Scientist: The target is myelin protein zero-like 1 like, from Percomorphaceae: VTNAFPDTILSFLFSHQTVTGPACAITIYADSEVIVQNGTTAVLRCTFDSSEVVTKATSVSWTFQSNQPDSFGFILYFSDGKAYPGQEEFKHRVQFVGDINKKDASIQLSPAQFSDNGTFFCDVKNPPDVSGTQGRTELRVVQK

The starting nanobody, numbered sequentially along its chain, is: EVQLVESGGGLVQAGGSLRLSCVASGIDIEDSYFAWYRQPPGNERDWVATIMDDRIYYADSVKGRFTVSRDNAKNTLYLQMNSLEPEDTATYYCWDMFEQIWGQGTLVTVSS

Here is the predicted structure of the unmutated complex.
Amino acid sequence: VTNAFPDTILSFLFSHQTVTGPACAITIYADSEVIVQNGTTAVLRCTFDSSEVVTKATSVSWTFQSNQPDSFGFILYFSDGKAYPGQEEFKHRVQFVGDINKKDASIQLSPAQFSDNGTFFCDVKNPPDVSGTQGRTELRVVQK
Amino acid sequence: EVQLVESGGGLVQAGGSLRLSCVASGIDIEDSYFAWYRQPPGNERDWVATIMDDRIYYADSVKGRFTVSRDNAKNTLYLQMNSLEPEDTATYYCWDMFEQIWGQGTLVTVSS
């Protein structure tokens, strides 16, 4: 995330320069699709790569877009070892099952319902690594 | 030091409106995520709304009646509450999600 050191002369002046370059990136990994039977448990995986260690400032946001237009839901926020559920329809069915210290921000949804059909998004901020594309998982809840 | 101060609560008749304010100091409100929560008497805190960058999410029970907005110049987050119902009676808190700082809350009482 830092610029490569320049020529010898610039190393003497480095103490007063703002580090310039691209923002520190975070890479988020999620399954593209998860298919489960109605009434069973869905595990929505989210892991991440970050050059920084996990701290109390590390946060995870899980959001949901149903297959209906303009239907966004807030599922869960996780920070400092605590999960803060959002929408009531997920509140008692969602659980943070990852281990943030192992860079795992996965959640579990149990029981899965037909209303859960849609796209789940996982976003992780691990300052200063905050730039990256959120994870995206299509959940399909099917009948036996 | 980050601080959040809520105001605007009070007693209102069912069907009425109130606008809550959350004034932040020690942080610019555009640099964090914020949420409104409420705690009805004798109950746990319930999520009301979250503002994350350009997206605002609302609990189903308040969607269409409550609106979150912010004024970056005044460093203030607002919760406009319309068509209030007795079930909306609660202490309302704003929450700085990155800093993990809660305001002290402002009481809203909706009488029938």
């Amino acid at each position: 995330v830092t610029n490569a050191f320049p020529d010898t002369i610039l190393s003497f002046l480095f103490s007063h320069q703002t580090v310039t370059g691209p923002a520190c990136a975070i890479t988020i990994y999620a399954d593209s699709e998860v298919i489960v039977q109605n009434g069973t448990t869905a595990v929505l995986r989210c892991t991440f790569d970050s050059s920084e260690v996990v701290t109390k400032a590390t946060s995870v946001s899980w959001t949901f877009q149903s297959n209906q237009p303009d239907s966004f839901g807030f599922i869960l926020y996780f920070s400092d070892g605590k999960a803060y559920p959002g929408q009531e329809e997920f509140k008692h069915r969602v659980q943070f099952v990852g281990d943030i210290n192992k860079k795992d921000a996965s959640i579990q949804l149990s029981p899965a319902q037909f209303s859960d059909n849609g796209t789940f998004f996982c976003d992780v901020k691990n300052p200063p690594d905050v730039s990256g594309t959120q994870g995206r998982t299509e959940l399909r809840v099917v009948q036996k | 030091e980050v601080q959040l101060v809520e105001s605007g609560g009070g007693l209102v008749q069912a069907g009425g409106s109130l606008r809550l304010s959350c004034v932040a100091s020690g942080i610019d409100i555009e640099d964090s995520y914020f949420a409104w929560y409420r705690q009805p008497p004798g109950n746990e805190r319930d999520w009301v709304a979250t503002i994350m960058d350009d997206r605002i999410y609302y609990a189903d029970s308040v969607k269409g009646r409550f609106t979150v907005s912010r004024d970056n110049a005044k460093n203030t987050l607002y919760l406009q509450m319309n068509s209030l119902e007795p079930e909306d009676t609660a202490t309302y808190y704003c929450w700085d999600m990155f800093e993990q700082i809660w305001g002290q809350g402002t009481l809203v009482t909706v009488s029938s």

Colleague: However plausible they seem, all the structures and binding effects here are computed, not measured.

Scientist: Do T50D and Y58H, in the binder's CDR2, bring about stronger binding than the starting sequence?

Colleague: No, predicted binding weakens. T50 only grazes the target's F74, whereas D50 hydrogen-bonds to the target's loop residue Q87. But H58 loses the hydrogen bond Y58 makes to Q87 through the backbone. The binder also shifts, drawing its Y57 away from the target's T63 and G73, which may outweigh the new contacts.

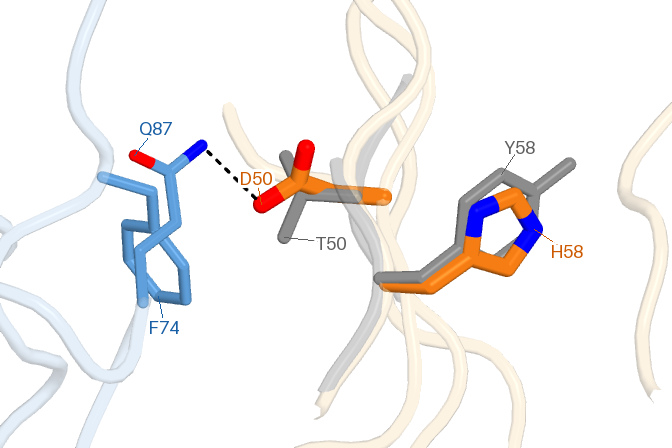
T50D and Y58H near target F74 and Q87, with the old binder laid onto the new pose, old side chains gray, new ones orange and target residues blue. The close-ups each come from a single predicted structure, whose polar contacts are dashed; the discussion ignores those that don't recur across predictions.

Scientist: Do T50I and R55K, also in CDR2, improve recognition of the target?

Colleague: No, predicted recognition is far worse. In the parent sequence, R55 rests against the target's F72 and T50 lies at the edge of its F74. The variant has no reliable pose, so I can't trace the loss to either replacement.

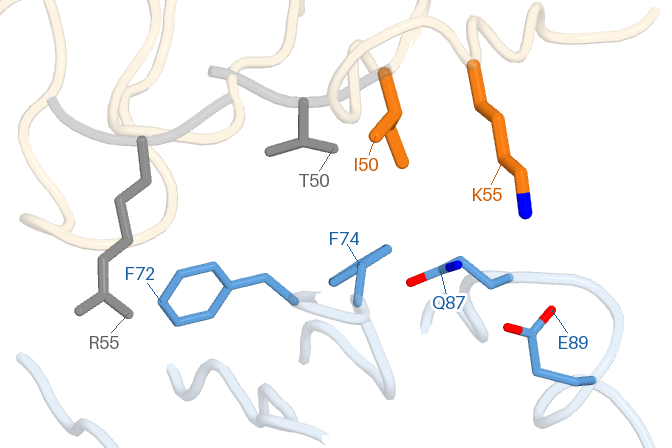
T50I and R55K with target F72, F74, Q87 and E89.

Scientist: Could you check whether A59P in CDR2 gives the target a stronger partner than the parent sequence?

Colleague: No, a much weaker one is predicted. A59 just brushes the target's Q87, and P59 makes no lasting contact. So small a loss explains little. Proline restricts the backbone and lacks an amide hydrogen, so it may disturb the neighbouring binding residues.

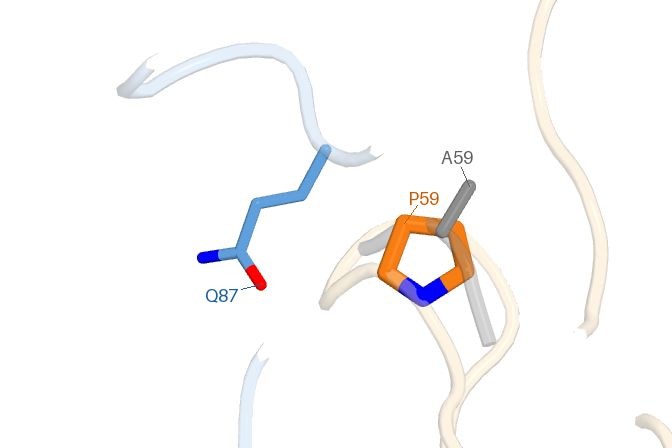
A59P beside target Q87.

Scientist: What is your best estimate for W95V in CDR3: does it strengthen, weaken or preserve binding?

Colleague: It weakens binding greatly, by this estimate. The broad W95 ring lies against the target's strand residues Y77 and Y84, while V95 keeps no stable contact. Valine is probably too short to reach those tyrosines.

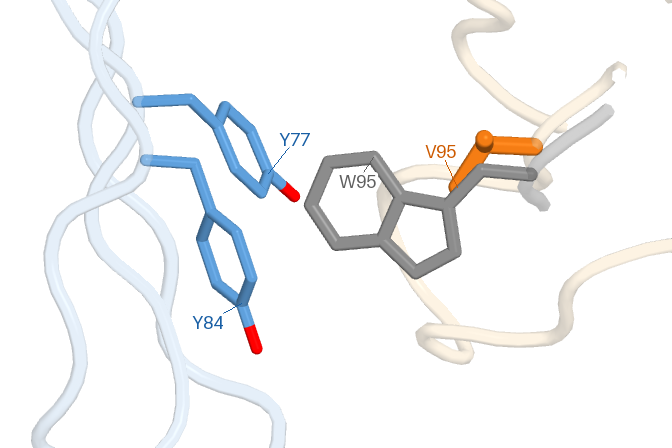
W95V with target Y77 and Y84.

Scientist: How would you classify the effect of Y33F in CDR1 plus T50E on affinity: enhancing, neutral or detrimental?

Colleague: Strongly detrimental, as predicted. Y33 lightly touches the target's S61, D123 and K125, and T50 skims its F74. The variant drops a hydroxyl and puts a charge near an aromatic ring. Either could be costly, but no trustworthy pose emerges to distinguish them.

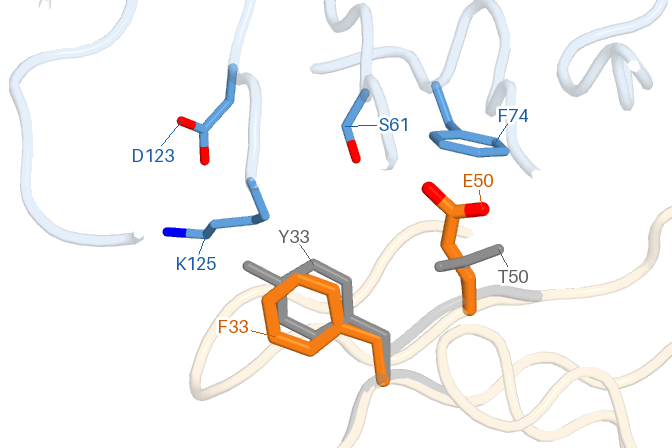
Y33F and T50E laid onto the earlier design's pose, with target S61, F74, D123 and K125.

Scientist: Do Y57S and A59T in CDR2 bind more strongly than the parent sequence?

Colleague: No, modelled binding falls sharply. Y57 covers a strand patch formed by the target's T63, F72, G73 and F74. In the shifted pose, little S57 only grazes the target's Q87, and the binder's W95 leaves the target's Y84. T59 gains a hydrogen bond to the target's E88, apparently poor compensation for the lost packing.

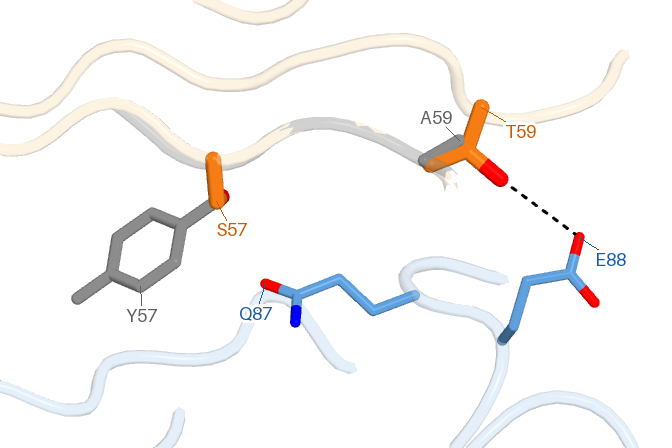
Y57S and A59T near target Q87 and E88, with the old binder laid onto the new pose.

Scientist: Does Y57M, together with Q100F in CDR3, confer better recognition?

Colleague: No, computed recognition worsens a great deal. M57 reaches the same patch as tyrosine. F100 trades Q100's hydrogen bond to the target's Y84 for packing against its S59, Y77 and S79. A flexible methionine may fit less well than a ring, or the bulk at 100 may be unwelcome; this variant can't separate the two.

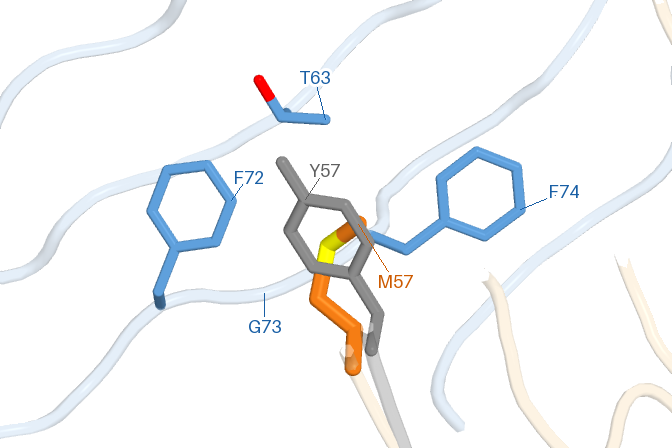
Y57M with target T63, F72, G73 and F74.

Scientist: Does F98Y in CDR3 make a stronger partner for the target?

Colleague: No, a far weaker one is expected. F98 has glancing contacts with the target's S59 and Y77, and Y98 retains only the touch on Y77. The added hydroxyl comes with a shift in pose, but the contacts don't account for so large a drop.

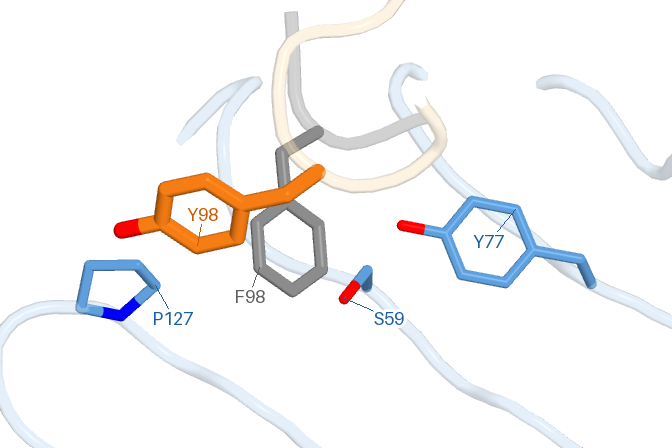
F98Y with target S59, Y77 and P127.

Scientist: Would you estimate that M97F and F98R in CDR3 strengthen, weaken or preserve binding?

Colleague: They weaken it severely, by this estimate. M97 both nestles against the target's Y77 and hydrogen-bonds to it through the backbone, with F98 alongside. A rigid ring followed by a charged arginine might upset that arrangement, though the variant's pose is too uncertain to tell.

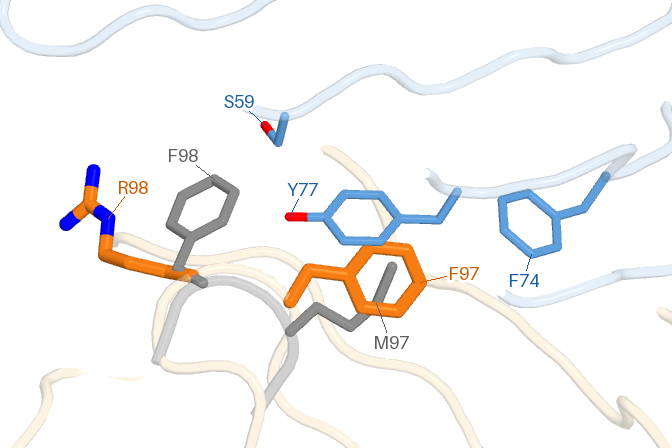
M97F and F98R with target S59, F74 and Y77.

Scientist: Is Y57W enhancing, neutral or detrimental for affinity?

Colleague: Highly detrimental, in the prediction. W57 still meets the target's T63, F72, G73 and F74, so lost contact there isn't the explanation. The larger ring may fit awkwardly, and the binder's framework residue D46 now lies near the target's E88, a like charge.

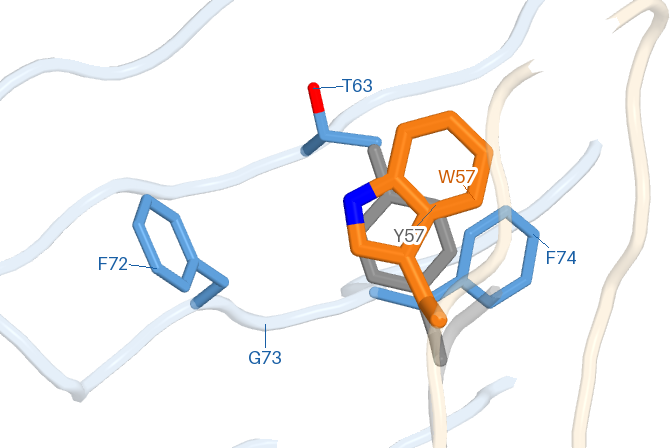
Y57W with target T63, F72, G73 and F74.

Scientist: Does Y57L bring about stronger binding than the parent sequence?

Colleague: No, predicted binding is much weaker. L57 keeps the target's F72, G73 and F74 but lets go of T63, while the binder's M52 moves from the target's S61 to T63. Hydrophobicity alone seems insufficient here, perhaps because branched leucine can't lie flat over the glycine as a ring can.

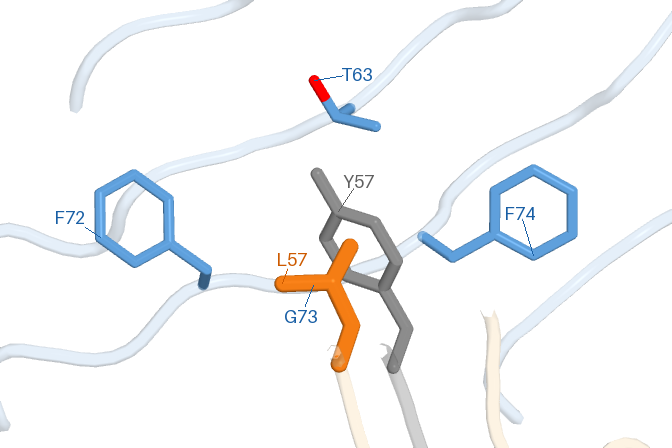
Y57L with target T63, F72, G73 and F74.

Scientist: Do A59D and W95K improve recognition?

Colleague: No, it is predicted to deteriorate badly. A charge replaces the alanine near the target's Q87, and another replaces the tryptophan against its Y77 and Y84. Losing that nonpolar surface is a plausible cause, but the replacements come together and yield no dependable pose.

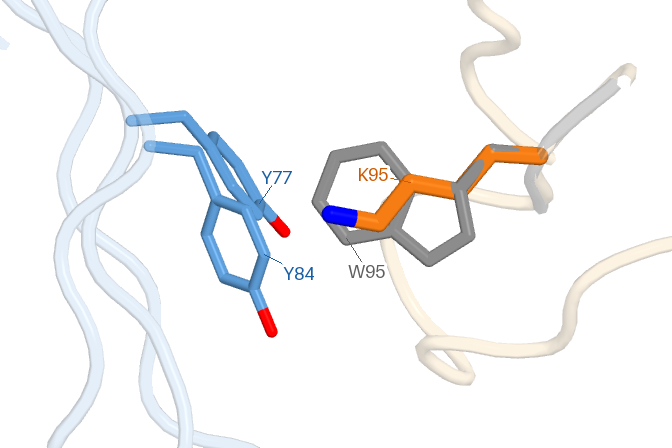
W95K laid onto the earlier design's pose, with target Y77 and Y84.

Scientist: Could you check whether R55V and Y57F give the target a stronger partner?

Colleague: Yes, a stronger partner is predicted, and this variant becomes the parent sequence. V55 rests on the target's F72 as arginine does, and F57 covers the same T63, F72, G73 and F74 patch as tyrosine. The contacts alone don't explain the gain. Shedding a charge and a hydroxyl while keeping the ring's shape may suit this largely nonpolar surface, though neither replacement can take the credit alone.

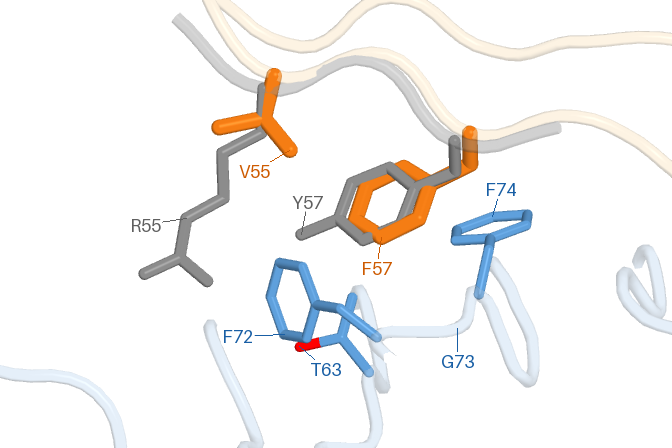
Y57F and R55V with target T63, F72, G73 and F74.

Scientist: By your best estimate, does F57L strengthen, weaken or preserve binding?

Colleague: It weakens predicted binding drastically. Without the phenyl ring over the target's T63 to F74 patch, the binder has no convincing pose. Leucine thus fares poorly beside either R55 or V55, which suggests that the ring's shape matters.

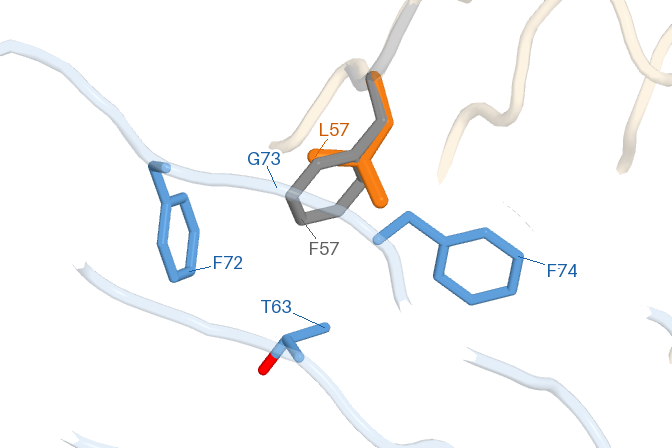
F57L laid onto the earlier design's pose, with target T63, F72, G73 and F74.

Scientist: How do you classify Q100N: enhancing, neutral or detrimental?

Colleague: Enhancing, as computed, so it joins V55 and F57 in the parent sequence. Before this replacement, Q100 has already lost its hydrogen bond and only skims the target's Y77, S79, D80 and Y84. N100 brushes just D80 and Y84. No new contact explains the improvement, although a shorter amide may be easier to accommodate at this edge.

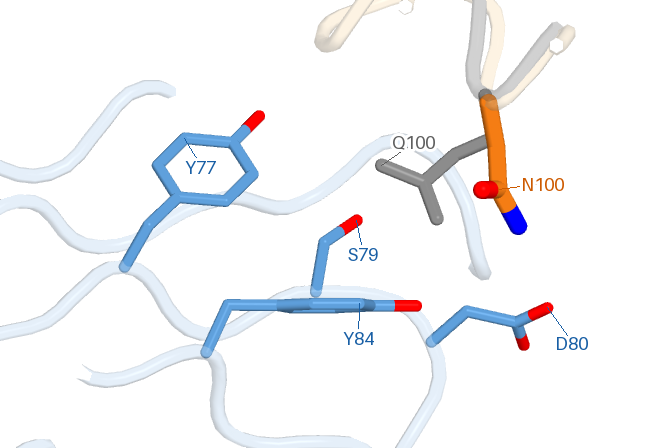
Q100N with target Y77, S79, D80 and Y84.

Scientist: Do Y33P and Y58L bring about stronger binding than this parent sequence?

Colleague: No, modelled binding drops steeply. Y33's light contacts with the target's S61, D123 and K125 vanish, as does Y58's with its Q87, and the pose moves. These tyrosines may support the binding loops more than their contacts imply, or proline may distort CDR1.

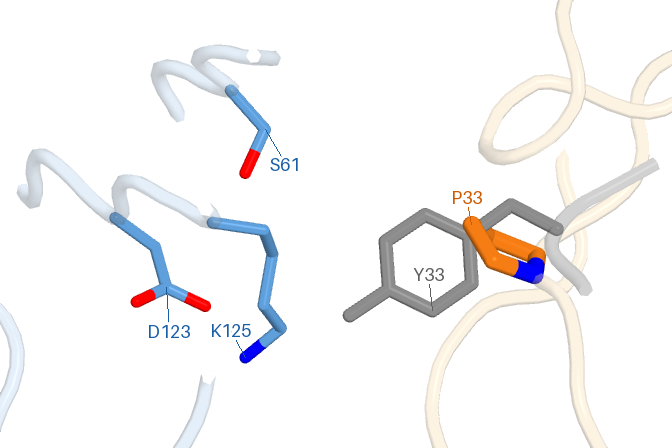
Y33P with target S61, D123 and K125.

Scientist: Does W95L confer improved recognition?

Colleague: No, predicted recognition is about the same, and the parent sequence keeps W95. L95 holds the target's Y77 but releases Y84. As the pose shifts, the binder's framework residue Y37 settles against the target's Y84 and P85, while V55 leaves its F72. Leucine, longer than valine, seems to preserve enough packing for Y37 to cover the rest.

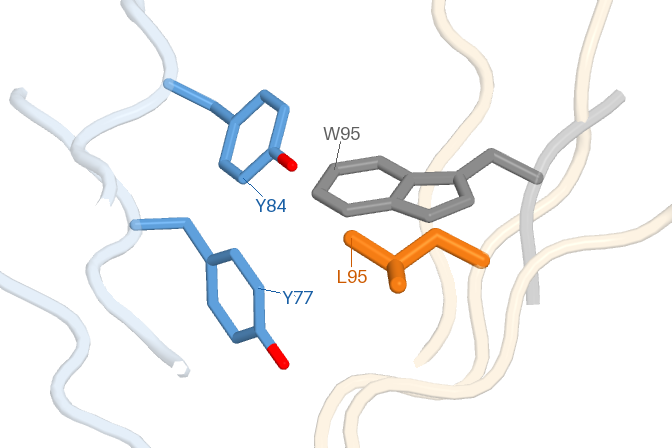
W95L with target Y77 and Y84.

Scientist: Which design comes out best overall?

Colleague: The one carrying R55V, Y57F and Q100N, with a confidently modelled interface and better predicted binding than the start: EVQLVESGGGLVQAGGSLRLSCVASGIDIEDSYFAWYRQPPGNERDWVATIMDDVIFYADSVKGRFTVSRDNAKNTLYLQMNSLEPEDTATYYCWDMFENIWGQGTLVTVSS

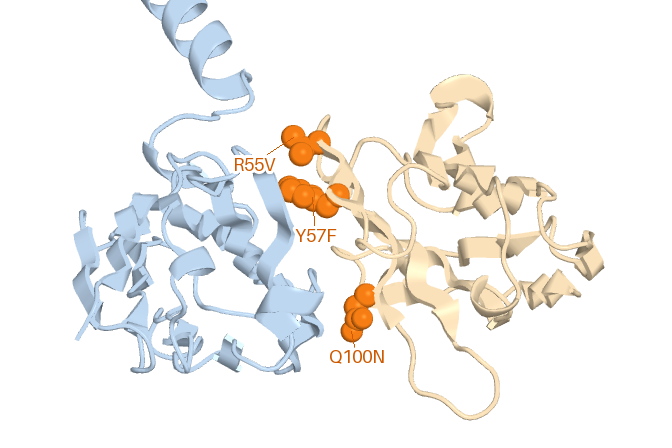
The whole final complex, with the target pale blue, the binder pale orange and side chains that differ from the start as orange spheres.

Scientist: What does this target want from a binder?

Colleague: The predictions favor well-fitted nonpolar side chains on its exposed aromatic residues. Over the target's T63, F72, G73 and F74, binder position 57 does best with a six-membered ring, ideally phenylalanine paired with V55 on F72. The binder's M52 and framework W47 also cover F74, with W47 extending to G86 and Q87, though neither is varied here.

The target's Y77 and Y84 form the other anchor. They favor a large hydrophobic residue at binder position 95, tryptophan or leucine, alongside M97 with its packing and backbone hydrogen bond to Y77. Nearby, the predictions prefer F98 to tyrosine and N100 to glutamine.

They argue against leucine or tryptophan at 57, valine at 95 and proline at 59. Variants adding charge at 50, 59, 95 or 98 also fare poorly, though always with a second replacement. Extra hydrogen bonds are no guarantee either: the binder's Y37 gains one to the backbone of the target's P85 in many variants predicted to bind worse.